Scientist: The target is phosphoribosylglycinamide formyltransferase from Bacteroidota.

Target sequence: MIQLAIFASGSGTNAERIMQHFQSHDAIRVALVLSNNSDAYVLQRAAKFNVPSVVFNRTALNHGDVLQTLKEHKIDFLVLAGFMWLVPADLVRAYEGRIVNIHPALLPKYGGKGMYGDHVHEAVVAAGEKQTGITIHRVNERYDEGAILFQASVEVLPEDTPAEVARKVHELEYRYYPEWIEKAVVSGLPS

Starting minibinder: QERVHVVVAPQDPEYPDAPPVDITVPLDASIDPVPLPDGRQRVIARAEEGTYEFDPEGRLIAHR

Predicted starting complex, target first:
């Protein structure tokens, strides 16, 4: 049984879809949800799926307590889903090749500092972009964006608000992120 | 029928410079890359309306 941990900072709508996707899976399960925010709604979603959750602060992350927690829960693979903090080097090294993230834009566009959540969609609309989308990628300490696994795009219409763009992007996230997490996990297994 | 443009990165780490597969598929399609020995890949997209196969250049080669 391959054990996933999900990192999330907020509502956790992607985390919920991921927990739902793996709920009946015979080889992969979501074993832990971690949040840096004790008020994050994702914690209530984890409880709904009977998935344990852990809240941590900056000190716990920087002093290796989160890495220790992941080891105690026998976590094999890390899934970032709306996680707002940088993954520290100890986690990147311990889970080299076993960390995936989703970004609500077509990287390398809109990937810099401050480009998270609704800020991305506001920037996309303000720039007059004709398309936007999602990028699913591995996380490596040596690369800003890591190795891209998959992108999907959707049209941005002239009348679209940031909220309408967000809705379109969420549909892509919900459709593709669980599937591509599964593919990333399976491709890492010994043949 | 709503369509989505997808880009599937090369899956074989021995061929990181292999071209991605750039295709348009139904929104409900699952996307399954099929690696080839040279590091290129075919892509199979399975949707309710049928199964689509694309060659490594993104050309449709079958629809069932």
């Amino acid at each position: 049984m391959i054990q996933l941990a999900i990192f999330a900072s907020g509502s956790g709508t992607n985390a919920e879809r991921i927990m739902q996707h793996f709920q009946s899976h015979d080889a992969i399960r979501v074993a832990l949800v971690l949040s840096n925010n004790s008020d994050a709604y994702v914690l209530q979603r984890a409880a709904k799926f009977n998935v344990p959750s852990v809240v941590f602060n900056r000190t716990a992350l920087n002093h290796g307590d989160v890495l220790q927690t992941l080891k105690e829960h026998k976590i094999d693979f890390l899934v970032l889903a709306g996680f707002m903090w940088l993954v520290p080097a100890d986690l990147v090294r311990a889970y080299e090749g076993r960390i995936v993230n989703i970004h609500p834009a077509l990287l390398p566009k809109y990937g810099g500092k401050g480009m998270y959540g609704d800020h991305v969609h506001e920037a996309v609309v303000a720039a007059g972009e004709k398309q936007t989308g999602i990028t699913i990628h591995r996380v490596n300490e040596r690369y800003d964006e890591g190795a891209i696994l998959f992108q999907a795009s959707v049209e941005v219409l002239p009348e679209d608000t940031p909220a309408e763009v967000a809705r379109k992007v969420h549909e892509l996230e919900y459709r593709y992120y669980p599937e591509w997490i599964e593919k990333a996990v399976v491709s890492g297994l010994p043949s | 029928q709503e369509r989505v443009h997808v880009v599937v990165a090369p899956q074989d780490p021995e061929y990181p410079d292999a071209p991605p597969v750039d295709i348009t598929v139904p929104l409900d399609a699952s996307i399954d890359p099929v690696p080839l020995p040279d590091g290129r890949q075919r892509v199979i997209a399975r949707a309710e309306e049928g199964t689509y196969e694309f060659d490594p250049e993104g050309r449709l080669i079958a629809h069932r």

Colleague: Every structure and binding outcome we discuss is a computational prediction, not a measurement.

Scientist: What does H5F do? The binder's His5, in its first strand, hydrogen-bonds to the target's Ser153 through both backbone and side chain.

Colleague: Predicted binding is much weaker, and the mutant has no reliable placement on the target. Phenylalanine's ring cannot replace histidine's polar interactions, which may be the trouble.

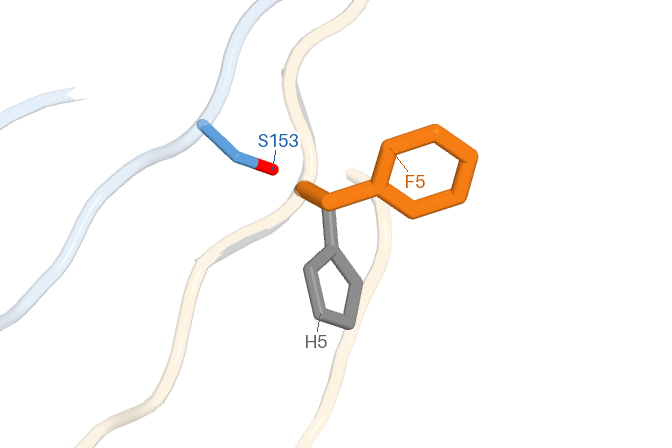
H5F beside the target's Ser153, with the old side chain gray, the new one orange and target residues blue. The close-ups each come from a single predicted structure, whose polar contacts are dashed; only those that persist from model to model count as bonds in the text.

Scientist: And P33A? Pro33, in the binder's third strand, rests against the target's Trp180 and Lys183.

Colleague: That is predicted to be harmful. Ala33 makes no lasting contact, and the binder's Ile31 loses its packing against the target's Phe150. Proline's rigid ring probably both covers the tryptophan and steadies this segment.

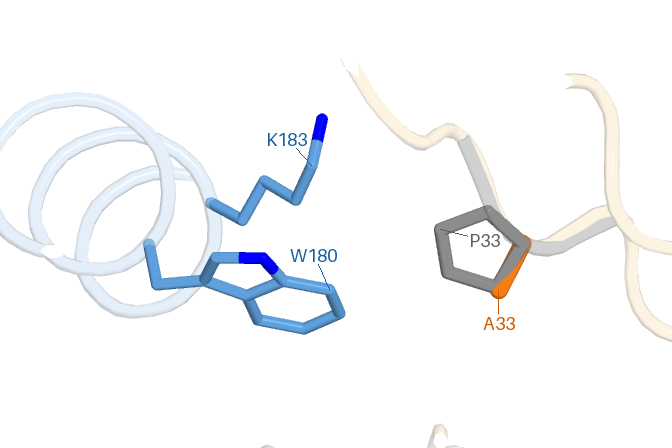
P33A with the target's Trp180 and Lys183.

Scientist: The binder's loop residue Leu27 only grazes Glu171, Leu172, Arg175 and Tyr176 on a target helix. What about L27F?

Colleague: It is a better predicted binder and becomes the working design. Phe27 lies against Glu171, Leu172 and Arg175, with backbone-mediated hydrogen bonds to Arg175 and Tyr176. The broader ring seems to reach surface that leucine leaves uncovered, seating the loop.

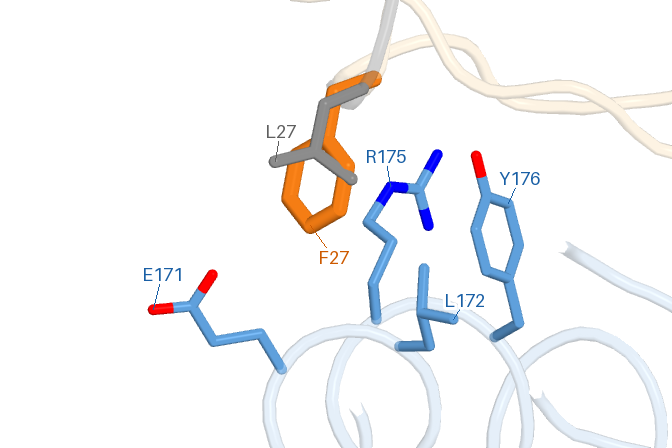
L27F with the target's Glu171, Leu172, Arg175 and Tyr176.

Scientist: How does H5R fare? In the working design, His5 pairs its backbone with the target's Ser153.

Colleague: Predicted binding is improved, so Arg5 joins Phe27 in the working design. The backbone pairing stays and no new contact accounts for the gain. Given the phenylalanine result, this position may prefer a polar side chain.

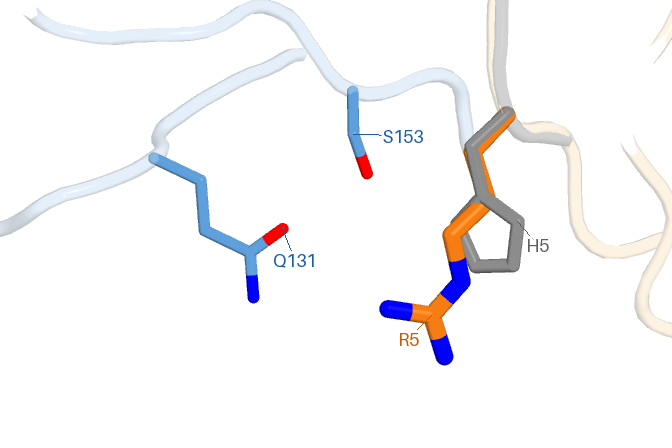
H5R with the target's Gln131 and Ser153.

Scientist: What about S30Q, in the binder's third strand? Ser30 just brushes the target's Arg175 and Glu179.

Colleague: Predicted binding is essentially unchanged, and serine stays. Glutamine is longer but engages those residues no more closely, suggesting that this side chain contributes little.

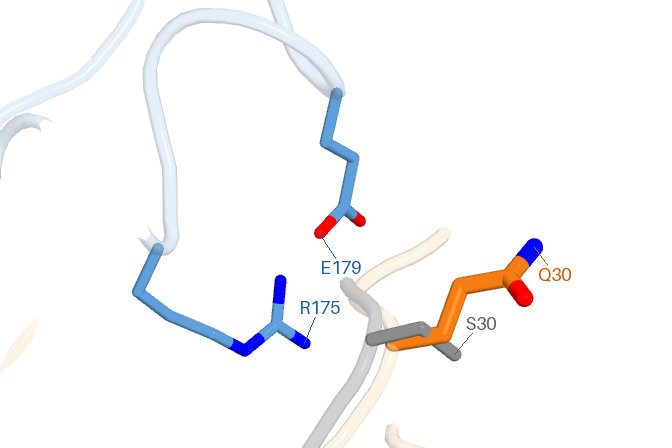
S30Q with the target's Arg175 and Glu179.

Scientist: Its neighbour Ile31 nestles against the target's Phe150 and Trp180, with backbone hydrogen bonds to Glu179 and Lys183. What happens with I31A?

Colleague: The mutant is a poorer predicted binder. Ala31 hardly reaches the aromatic rings, and the binder's Phe27 loses its hydrogen bonds and its packing on the target's Arg175. New contacts, from binder Ala29 to target Tyr176 and binder Asp32 to target Lys183, do not compensate. Isoleucine's bulk likely anchors the whole stretch.

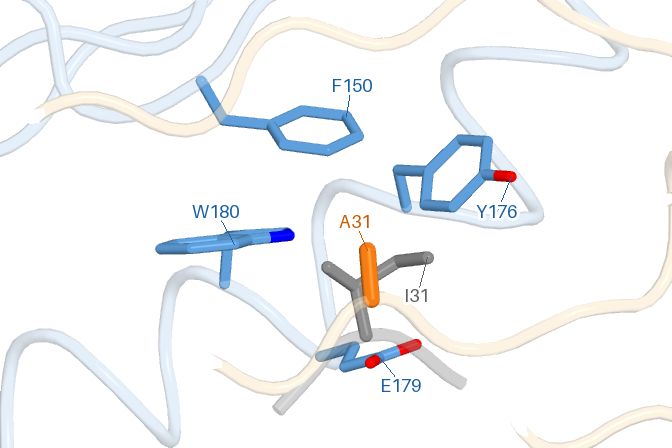
I31A with the target's Phe150, Tyr176, Glu179 and Trp180.

Scientist: And A29V? The backbone of Ala29, in the binder's loop, hydrogen-bonds to the target's Arg175.

Colleague: Predicted binding is sharply reduced. Val29 keeps that bond, so the contacts do not explain the loss. A branched side chain might crowd the loop or strain its backbone.

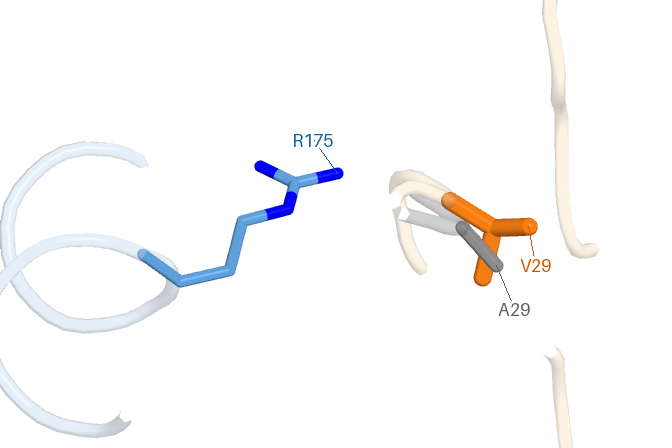
A29V with the target's Arg175.

Scientist: Val8, in the binder's first strand, sits against the target's Phe150 and Trp180. Does V8I matter?

Colleague: It is predicted to be harmless, with no real gain, so valine remains. Ile8 touches the same rings. Either branched hydrophobic residue appears to cover them adequately.

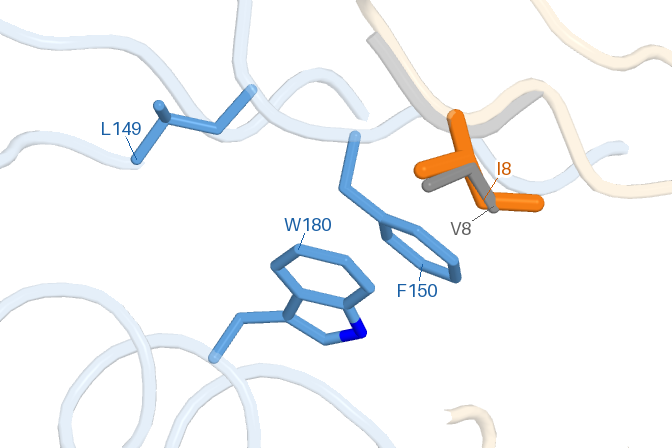
V8I with the target's Leu149, Phe150 and Trp180.

Scientist: What about R5M? The binder's Arg5 meets the target's Ser153 backbone to backbone.

Colleague: That gives a far poorer predicted binder, although Met5 preserves the pairing. Methionine is long and flexible like arginine, so length alone seems insufficient. Both nonpolar replacements fare much worse than histidine or arginine, which points to polarity, though the contacts do not show why.

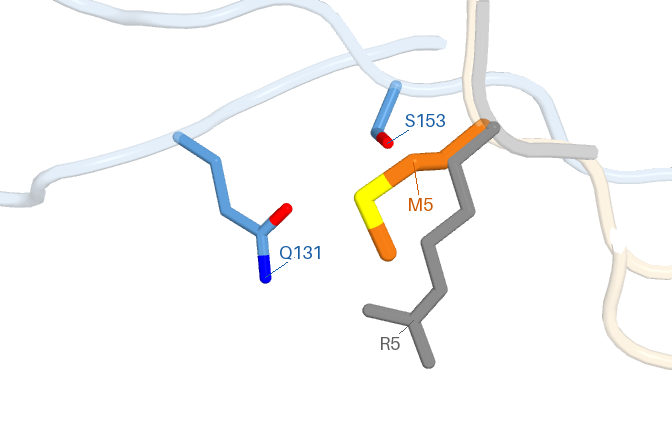
R5M with the target's Gln131 and Ser153.

Scientist: In the same binder strand, Val4 leans on the target's Tyr176. How does V4A come out?

Colleague: Predicted binding is weaker. Ala4 only skims Tyr176 and Ser153, and an extra hydrogen bond from the binder's Arg5 to the target's Ser153 does not make up for it. Valine's methyl groups probably supply useful packing against the tyrosine ring.

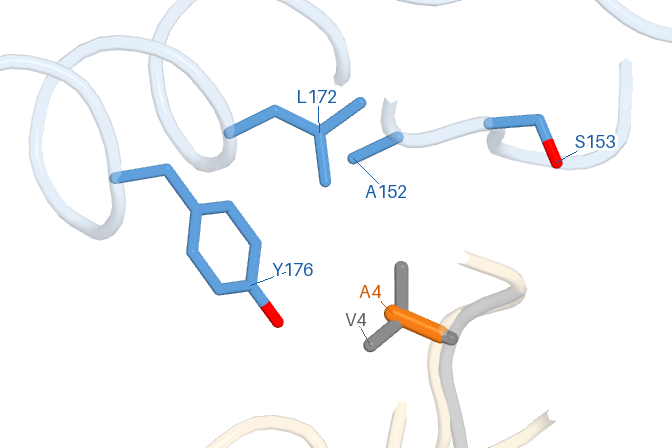
V4A with the target's Ala152, Ser153, Leu172 and Tyr176.

Scientist: And F27H? The binder's Phe27 covers the target's Glu171, Leu172 and Arg175, and has those hydrogen bonds to Arg175 and Tyr176.

Colleague: The swap is predicted to be harmful. His27 makes only glancing contact with Arg175 and Tyr176, and the hydrogen bonds disappear. A smaller, more polar ring apparently cannot hold the loop against the helix.

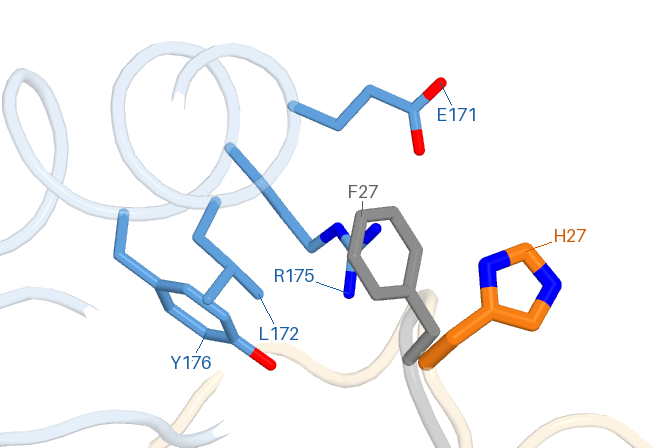
F27H with the target's Glu171, Leu172, Arg175 and Tyr176.

Scientist: The binder's Val7 forms a backbone pairing with Gln151 in a target strand. What does V7T do?

Colleague: Predicted binding is about the same, and valine is kept. Thr7 pairs in the same way, while binder Arg5 adds a hydrogen bond to target Ser153 and binder Ile31 reaches target Tyr176. Threonine shares valine's branched shape, which may matter more here than hydrophobicity.

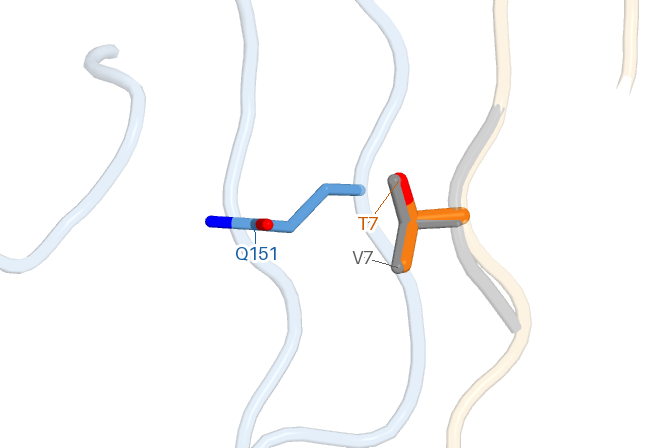
V7T with the target's Gln151.

Scientist: What about F27D, putting a negative charge where the binder's ring lies on the target's Glu171, Leu172 and Arg175?

Colleague: Predicted binding is reduced. Asp27 retains only a backbone hydrogen bond to Arg175, with no salt bridge to it. The lost packing is the likely cause, and the nearby Glu171 may also repel aspartate.

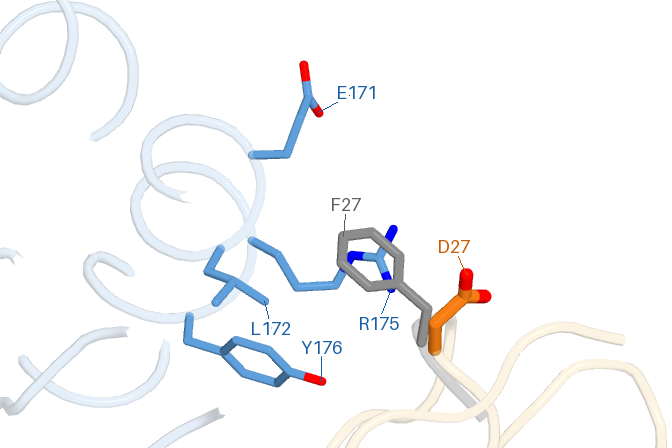
F27D with the target's Glu171, Leu172, Arg175 and Tyr176.

Scientist: Glu2, in a loop at the binder's N-terminus, lies close to the target's Glu171, also negative. How does E2R fare?

Colleague: Predicted binding is stronger, and Arg2 enters the working design. It forms a salt bridge with Glu171. Turning repulsion into attraction plausibly explains the gain.

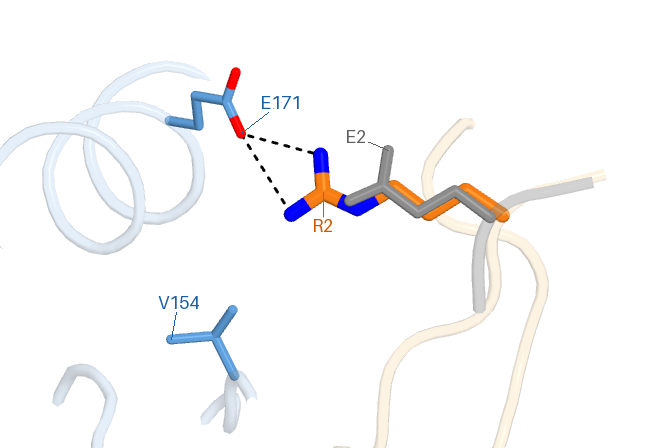
E2R with the target's Val154 and Glu171.

Scientist: And V7A, at the binder residue whose backbone pairs with the target's Gln151?

Colleague: It is predicted to be very harmful, and no dependable bound arrangement emerges. Valine and threonine both branch at the beta carbon, which favors an extended strand. Alanine lacks that branch, so the strand may be less ready to pair.

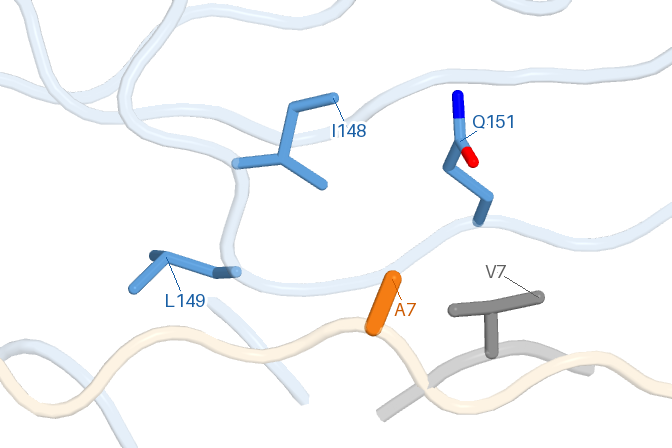
V7A, laid onto the earlier design's pose, with the target's Ile148, Leu149 and Gln151.

Scientist: What about F27I? The binder's Phe27 now rests on the target's Glu171 and Arg175, still with hydrogen bonds to Arg175 and Tyr176.

Colleague: The result is a poorer predicted binder. Ile27 keeps the hydrogen bonds and the Glu171 contact but no longer packs against Arg175. Since leucine, histidine and aspartate also trail phenylalanine, a large, flat, nonpolar face seems to suit this spot best.

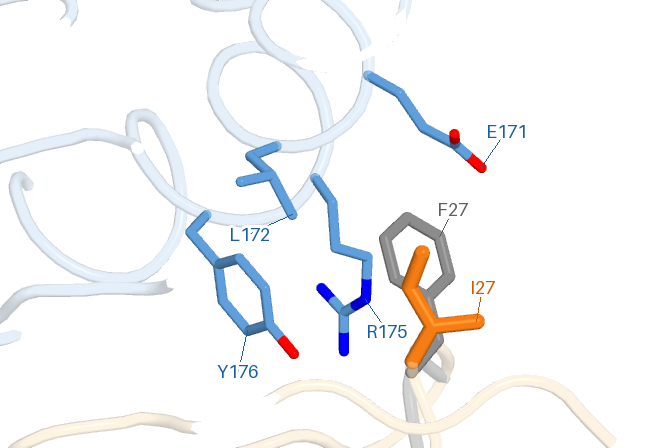
F27I with the target's Glu171, Leu172, Arg175 and Tyr176.

Scientist: So which design is best overall?

Colleague: The one carrying E2R+H5R+L27F. It is a far better predicted binder than the start, and its modelled interface is confident.

Final sequence: QRRVRVVVAPQDPEYPDAPPVDITVPFDASIDPVPLPDGRQRVIARAEEGTYEFDPEGRLIAHR

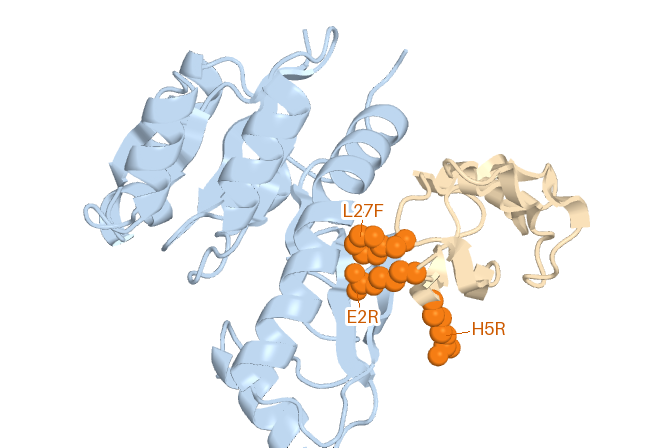
The final complex, with the target pale blue, the binder pale orange and side chains that differ from the start as orange spheres.

Scientist: What does this target want from a binder?

Colleague: The predictions favor a strand that pairs with the target's Leu149, Gln151 and Ser153, through binder positions 9, 7 and 5. Position 7 does best with a beta-branched residue, valine or threonine, and position 5 with arginine.

They also favor hydrophobic cover for the target's aromatic patch of Phe150, Tyr176 and Trp180. The binder's Val4, Ile31 and Pro33 supply it, along with valine or isoleucine at 8 and the untested Val6. Along the target helix, the preference is for binder Arg2 opposite Glu171, Phe27 against Glu171 and Arg175, and a small Ala29 in the loop whose backbone engages Arg175. Binder position 30 accepts serine or glutamine.

In the binder, the predictions argue against alanine at 4, 7, 31 or 33, nonpolar residues at 5, valine at 29, smaller or polar residues at 27, and a negative charge facing the target's Glu171.